Client: My target is a DUF4376 domain-containing protein from Oceanisphaera, or possibly one domain of it: MKIRHNSPERRARANQGRDRAFAAGMEWGGHHWQIDASSRAAIASRALRLMLDPGITTVEWRNQGNTEVRLSREQFQQLALAVDAHCEQIQRHCWSQKDATP

This is my starting minibinder: SDDDDEEDEEERRRRRRRTRRLILELAELLERAQERKQQMRQSAGGGSADAKAAIALLARLMELLQREVFRLLPRLAADDDDDDDDD

How does it sit?

Consultant: All structures and binding effects here come from computer prediction, not from experiments. Binder helix 1 lays Leu29, Arg32 and Arg36 against the target's stretch from Ser45 to Leu52. Helix 2 presents a row of hydrophobic side chains to target Ala44, Ala47, Leu48, Met51 and Leu81, with salt bridges to target Arg40 and Asp84 alongside.

Client: Binder Ala54 only grazes target Met51. Would binding be better or worse after Ala54Ile?

Consultant: Worse, the prediction says. Isoleucine still only grazes Met51. Binder Leu61 gains that methionine while Leu64 loses target Ala44, so the added bulk may shift the helix without filling anything.

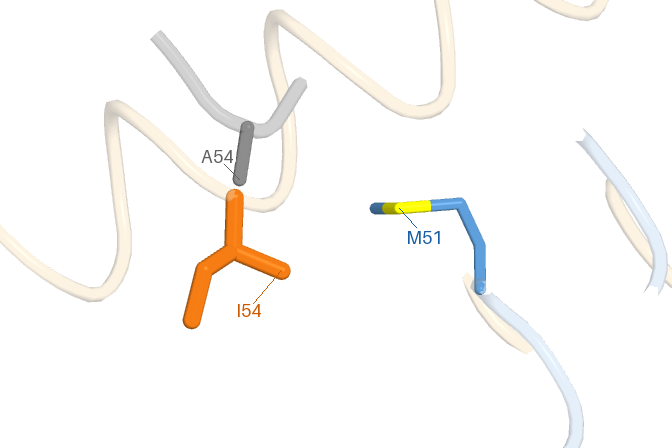
Ala54Ile beside target Met51, with the old side chain gray, the new one orange and target residues blue. Here and below, any dashes link polar atoms that lie close in one sampled model; the text follows the consensus of the predictions, so the two can differ.

Client: Binder Leu29 rests on target Ser45, Leu48 and Arg49. Imagine changing only that, with Leu29His. How would affinity compare?

Consultant: Predicted affinity is far lower, and the binder has no reliable placement. A polar ring probably cannot replace leucine's greasy fit against Leu48.

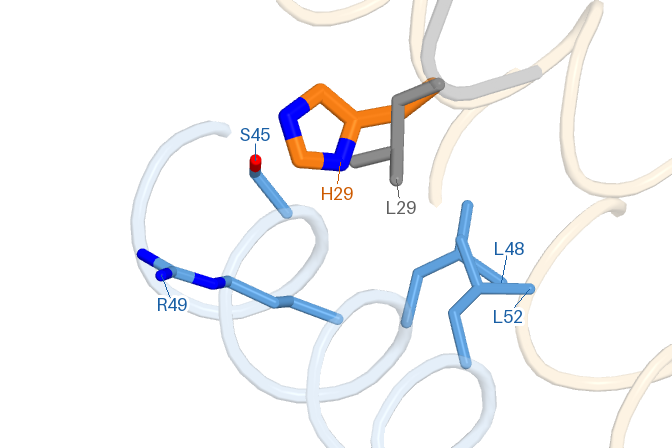
Leu29His with target Ser45, Leu48, Arg49 and Leu52.

Client: Is the binder improved by Leu29Lys, at that same contact?

Consultant: It appears not; predicted binding worsens sharply, again without a dependable pose. Lysine would put a positive charge near target Arg49 and a hydrophobic surface, both likely costs.

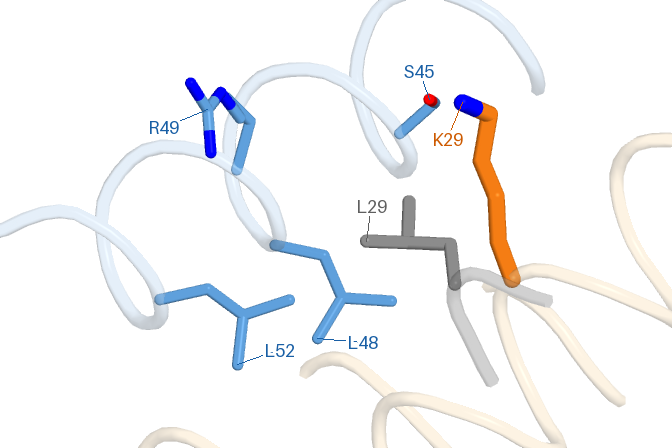
Leu29Lys with target Ser45, Leu48, Arg49 and Leu52.

Client: Binder Leu30 just brushes target Leu48. Better or worse after Leu30Val?

Consultant: Much worse, as modelled. Valine keeps no consistent target contact, and binder Leu64 loses target Ala44. So faint a contact hardly explains this; perhaps leucine supports the binder's own fold.

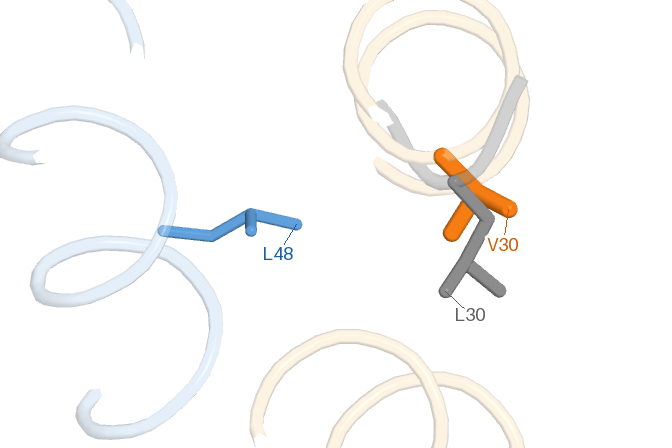
Leu30Val near target Leu48.

Client: Binder Arg41 has no lasting target contact, while Glu68 lies against target Arg40 and Ala41, forming a salt bridge with the arginine. How would Arg41Gln + Glu68Gln compare?

Consultant: Predicted affinity is higher, and this variant becomes the incumbent, the best design so far, on which further mutations are made. Gln68 keeps the packing without the salt bridge, and Gln41 stays off the target. Binder Leu61 gains target Met51, while Leu57 loses target Leu81. The bridge seems dispensable, but neither mutation can be credited alone.

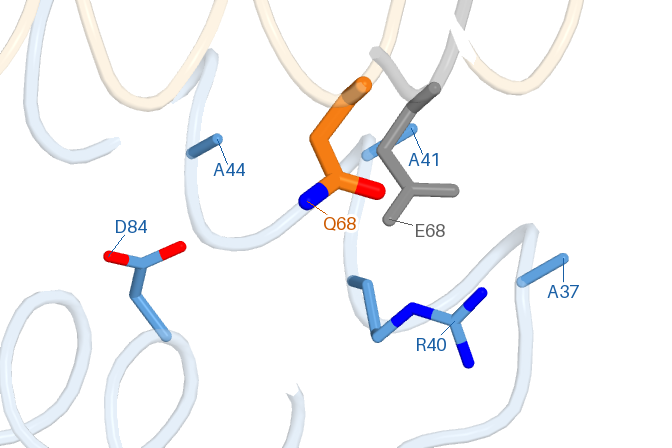
Glu68Gln with target Ala37, Arg40, Ala41, Ala44 and Asp84.

Client: Binder Ala33 now sits on target Leu48, and Gln68 on target Arg40 and Ala41. Is Ala33Phe + Gln68Ile an improvement?

Consultant: Apparently not; computed binding falls steeply and the pose becomes uncertain. Phenylalanine may crowd Leu48, or isoleucine may suit the polar edge poorly.

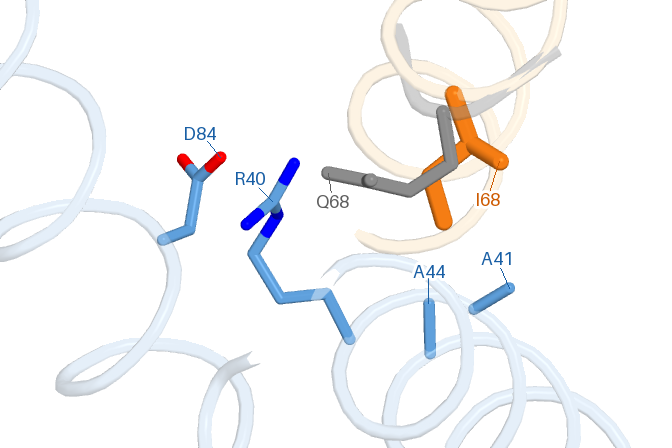
Gln68Ile, overlaid on the earlier pose, with target Arg40, Ala41, Ala44 and Asp84.

Client: Would Ala33Ile alone, over target Leu48, bind better or worse?

Consultant: Far worse in the prediction, with no trustworthy pose. This isolates position 33, and suggests the helix lies too close to the target there for a bulky side chain.

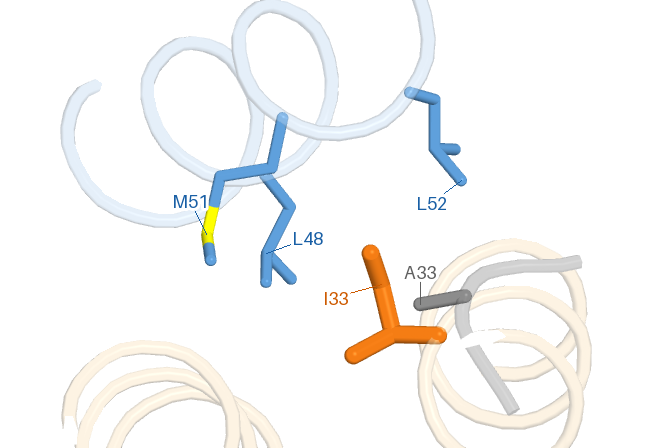
Ala33Ile with target Leu48, Met51 and Leu52.

Client: Binder Leu58 touches target Met51, and Leu64 touches target Ala44, Ala80, Leu81 and Asp84. Imagine Leu58Val + Leu64Arg. How does affinity compare?

Consultant: It is expected to be much lower, and the binder finds no clear seat. Arginine might pair with Asp84, but would bring charge into a largely nonpolar patch. Shortening Leu58 could also contribute.

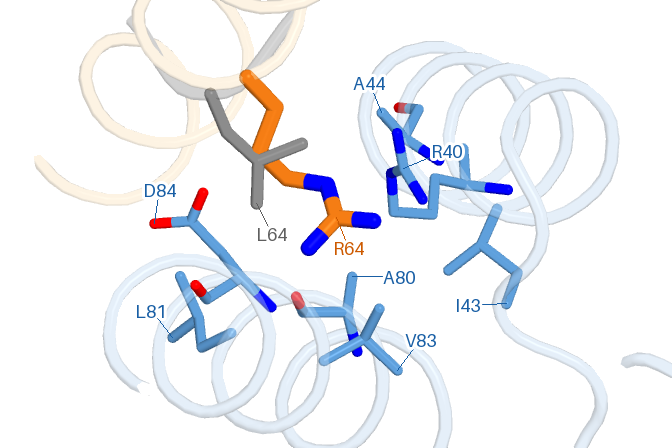
Leu64Arg, overlaid on the earlier pose, with target residues including Ala44, Ala80, Leu81 and Asp84.

Client: Binder Leu61 nestles against target Ala47, Leu48 and Met51; Arg75 makes no regular target contact. Does Leu61Val + Arg75Trp help?

Consultant: It seems not; predicted binding drops a long way. Val61 keeps the same partners and Trp75 finds none. However, binder Leu65 loses target Leu48, and Arg36 loses its hydrogen bond to the target's Met51 backbone. A shorter central side chain may loosen its surroundings, though tryptophan's part is unknown.

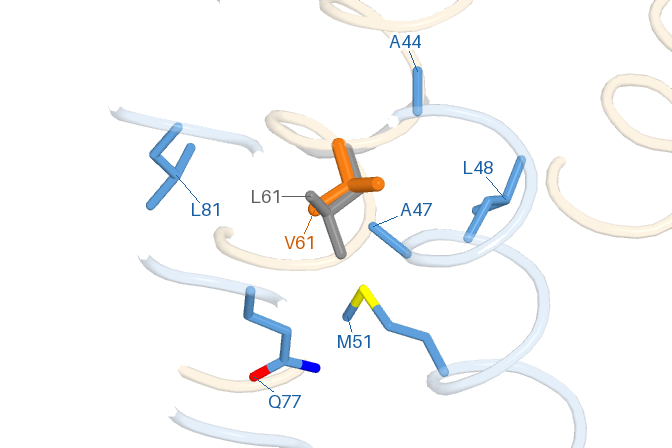
Leu61Val with target residues including Ala47, Leu48 and Met51.

Client: Binder Arg32 leans on target Leu52, near the like charge of target Arg49, and Leu57 touches target Met51. Better or worse after Arg32Pro + Leu57Lys?

Consultant: Much worse, by prediction. Both new residues keep the packing partners, and contacts appear elsewhere, including binder Asp85 with target Lys98. But binder Leu61 and Met62 lose target Leu48, and Leu65 loses target Ala44. Proline may distort helix 1, or lysine may disturb the hydrophobic face.

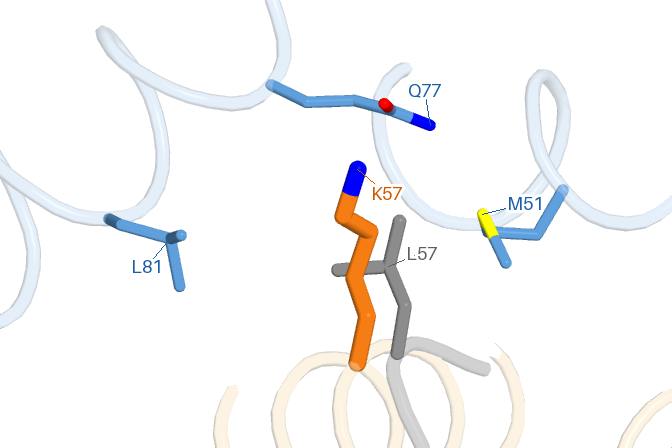
Leu57Lys with target Met51, Gln77 and Leu81.

Client: In the incumbent, binder Glu25 forms a salt bridge with target Arg49. How would a version with only Glu25Asp compare?

Consultant: Predicted affinity is roughly unchanged, so the incumbent stays. The shorter aspartate loses the bridge, which suggests that this pairing adds little.

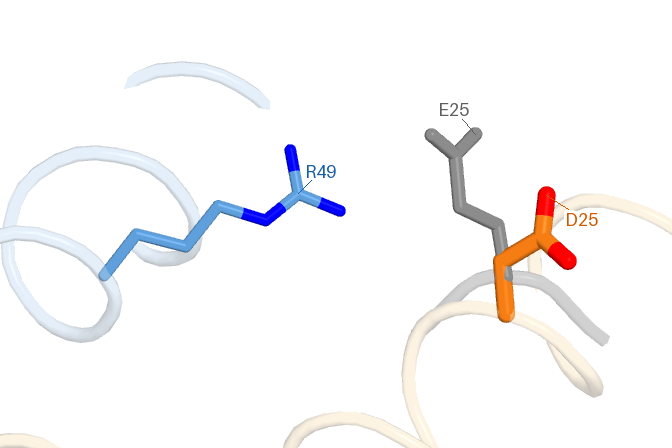
Glu25Asp near target Arg49.

Client: Binder Arg36 lies on target Leu52 and hydrogen-bonds to the backbone of target Met51 and Leu52. Ala54 skims that methionine. Is Ala54Val + Arg36Glu an improvement?

Consultant: It appears not; modelled binding is far weaker, with no settled pose. Glutamate cannot donate hydrogen bonds to backbone carbonyls and may repel them. Added bulk at 54 was unfavorable earlier, so either could be responsible.

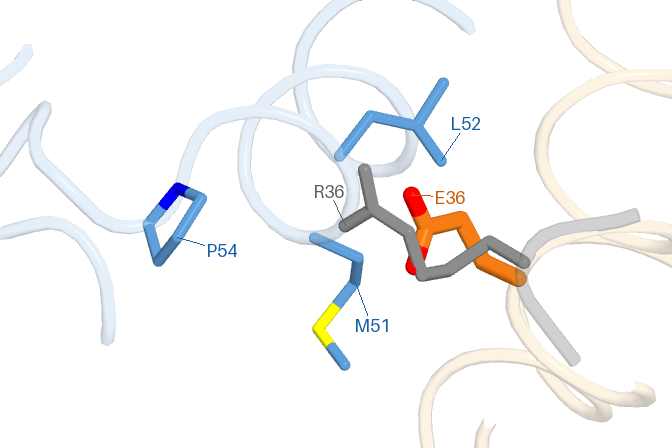
Arg36Glu, overlaid on the earlier pose, with target Met51, Leu52 and Pro54.

Client: Binder Arg60 rests against target Leu81. Better or worse after Arg60Lys?

Consultant: Neither; predicted binding is similar. Lysine keeps that contact, probably because both side chains have a long hydrocarbon stem.

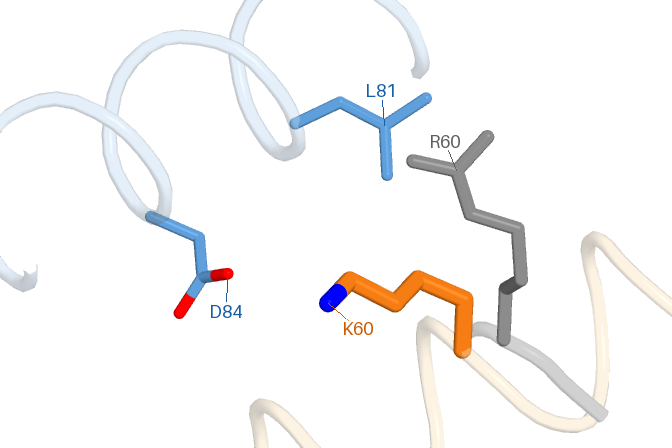
Arg60Lys with target Leu81 and Asp84.

Client: Imagine only Arg36Lys, where the arginine meets target Leu52 and the nearby backbone. What happens to affinity?

Consultant: It is computed to be comparable. Lysine stays on Leu52 without the backbone hydrogen bonds, so a long, positive side chain may be enough.

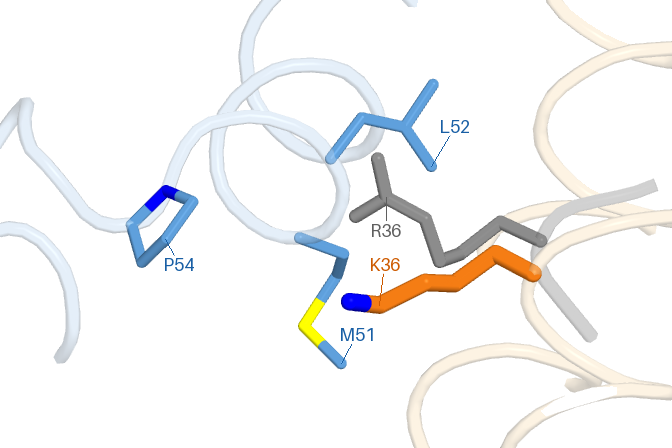
Arg36Lys with target Met51, Leu52 and Pro54.

Client: Binder Leu65 covers target Ala44, Ser45 and Leu48. Is Leu65Phe an improvement?

Consultant: Apparently not; predicted binding barely changes. The ring keeps those partners. Binder Gln68 gains target Ala44 and Leu72 gains target Ala37, while losses include binder Leu61 on target Leu48 and Arg67's salt bridge with target Glu88. The gains and losses may cancel.

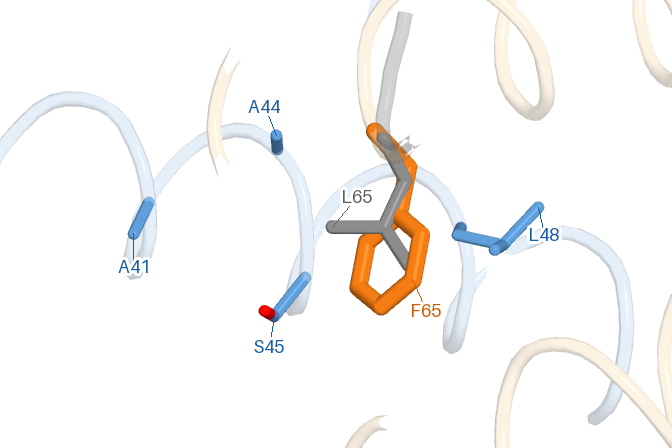
Leu65Phe with target Ala41, Ala44, Ser45 and Leu48.

Client: Binder Leu29 sits on target Ser45, Leu48 and Arg49, and Arg60 on target Leu81. Better or worse after Leu29Ala + Arg60Gln?

Consultant: Far worse, as predicted, with no convincing pose. Alanine would remove much of the packing at 29, which fits that position's earlier sensitivity, although Gln60 may contribute.

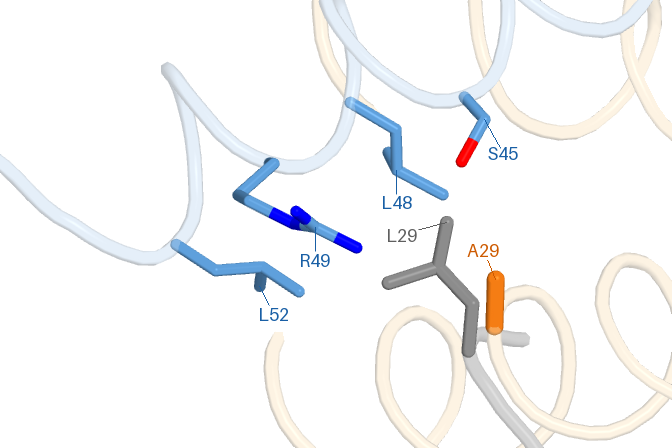
Leu29Ala with target Ser45, Leu48, Arg49 and Leu52.

Client: Binder Glu25 pairs with target Arg49, and Ala33 meets target Leu48. How would Glu25Gln + Ala33Val compare?

Consultant: Expected affinity is much lower, and the placement is unreliable. Since Asp25 gave up the bridge harmlessly and Ile33 was damaging alone, crowding by valine is the likelier cause. Losing the negative charge is not ruled out.

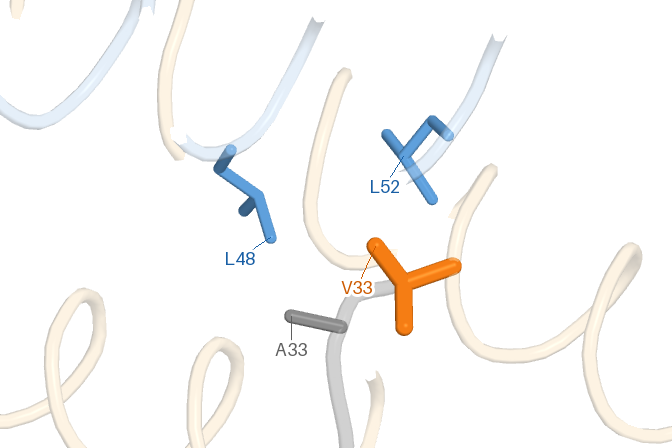
Ala33Val with target Leu48 and Leu52.

Client: Does Leu65Val improve the binder, where leucine spans target Ala44, Ser45 and Leu48?

Consultant: It appears so; predicted binding strengthens, making this the incumbent. Valine keeps Ala44 and Leu48 but leaves Ser45, and binder Arg36 loses its hydrogen bond to the target's Leu52 backbone. Those losses don't explain a gain. The site accepts even phenylalanine, but a compact side chain may let the helices settle more comfortably.

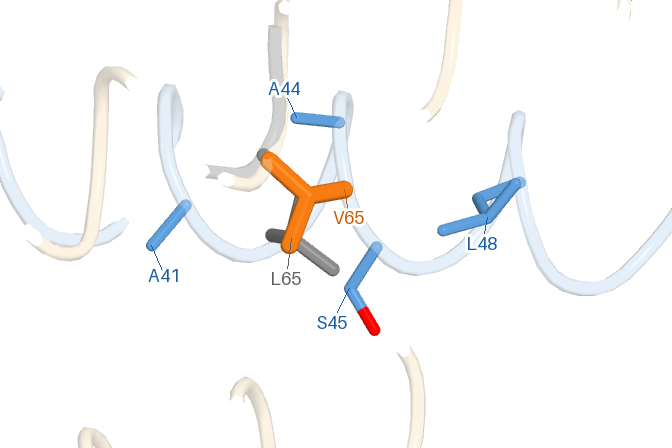
Leu65Val with target Ala41, Ala44, Ser45 and Leu48.

Client: Binder Arg32 touches target Leu52, and Leu64 touches target Ala80, Leu81 and Asp84. Better or worse after Arg32Lys + Leu64Val?

Consultant: Neither; modelled binding is about the same, and the incumbent stands. Lys32 only skims Leu52. Val64 contacts target Ala44 and Asp84, while binder Leu61 picks up target Leu81, perhaps compensating.

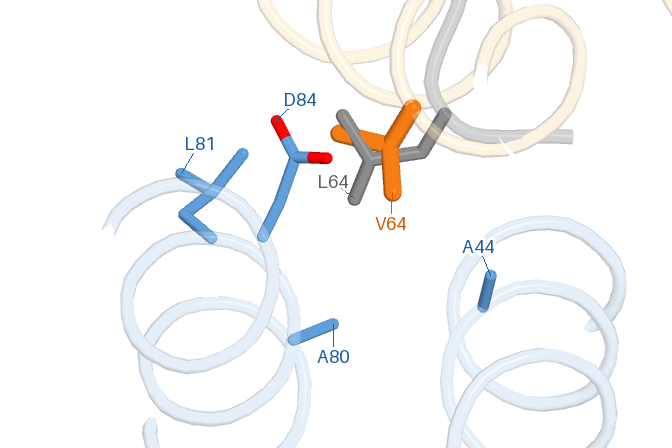
Leu64Val with target Ala44, Ala80, Leu81 and Asp84.

Client: Which design is best overall?

Consultant: The one carrying Arg41Gln + Glu68Gln + Leu65Val. It has a confidently modelled interface and is predicted to bind far better than the starting design: SDDDDEEDEEERRRRRRRTRRLILELAELLERAQERKQQMQQSAGGGSADAKAAIALLARLMELVQRQVFRLLPRLAADDDDDDDDD

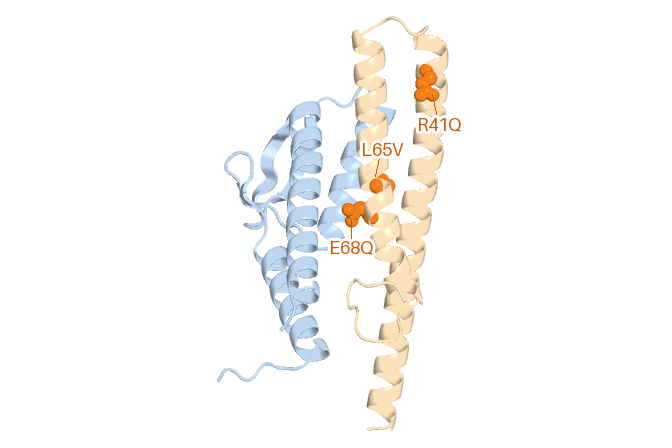
The final complex, target pale blue and binder pale orange, with side chains that differ from the start as orange spheres.

Client: So what does this target want from a binder?

Consultant: The predictions favor a close hydrophobic fit around target Leu48 and Met51, extending to Ala44 and Leu81. On binder helix 1, that means leucine at 29, a small alanine at 33, and Leu30 retained despite its faint contact. On helix 2, they favor alanine at 54 and valine at 65. Leu57, Leu58, Leu61, Met62 and Leu64 complete the face, though none was changed alone, and valine at 64 is tolerated alongside Lys32.

The rim looks more forgiving. Arginine or lysine serves at binder 36 and 60, either acid at 25, and glutamine at 68 in company with Gln41. The final model also pairs the binder's tail Asp84 with target Arg18 and Lys98, a contact no mutation probes.

The predictions argue against polar or charged residues at 29 and extra bulk at 33 or 54. With less certainty, since these came in pairs, they also disfavor charge at 57 or 64, proline at 32, an acid at 36 and shortening Leu58 or Leu61.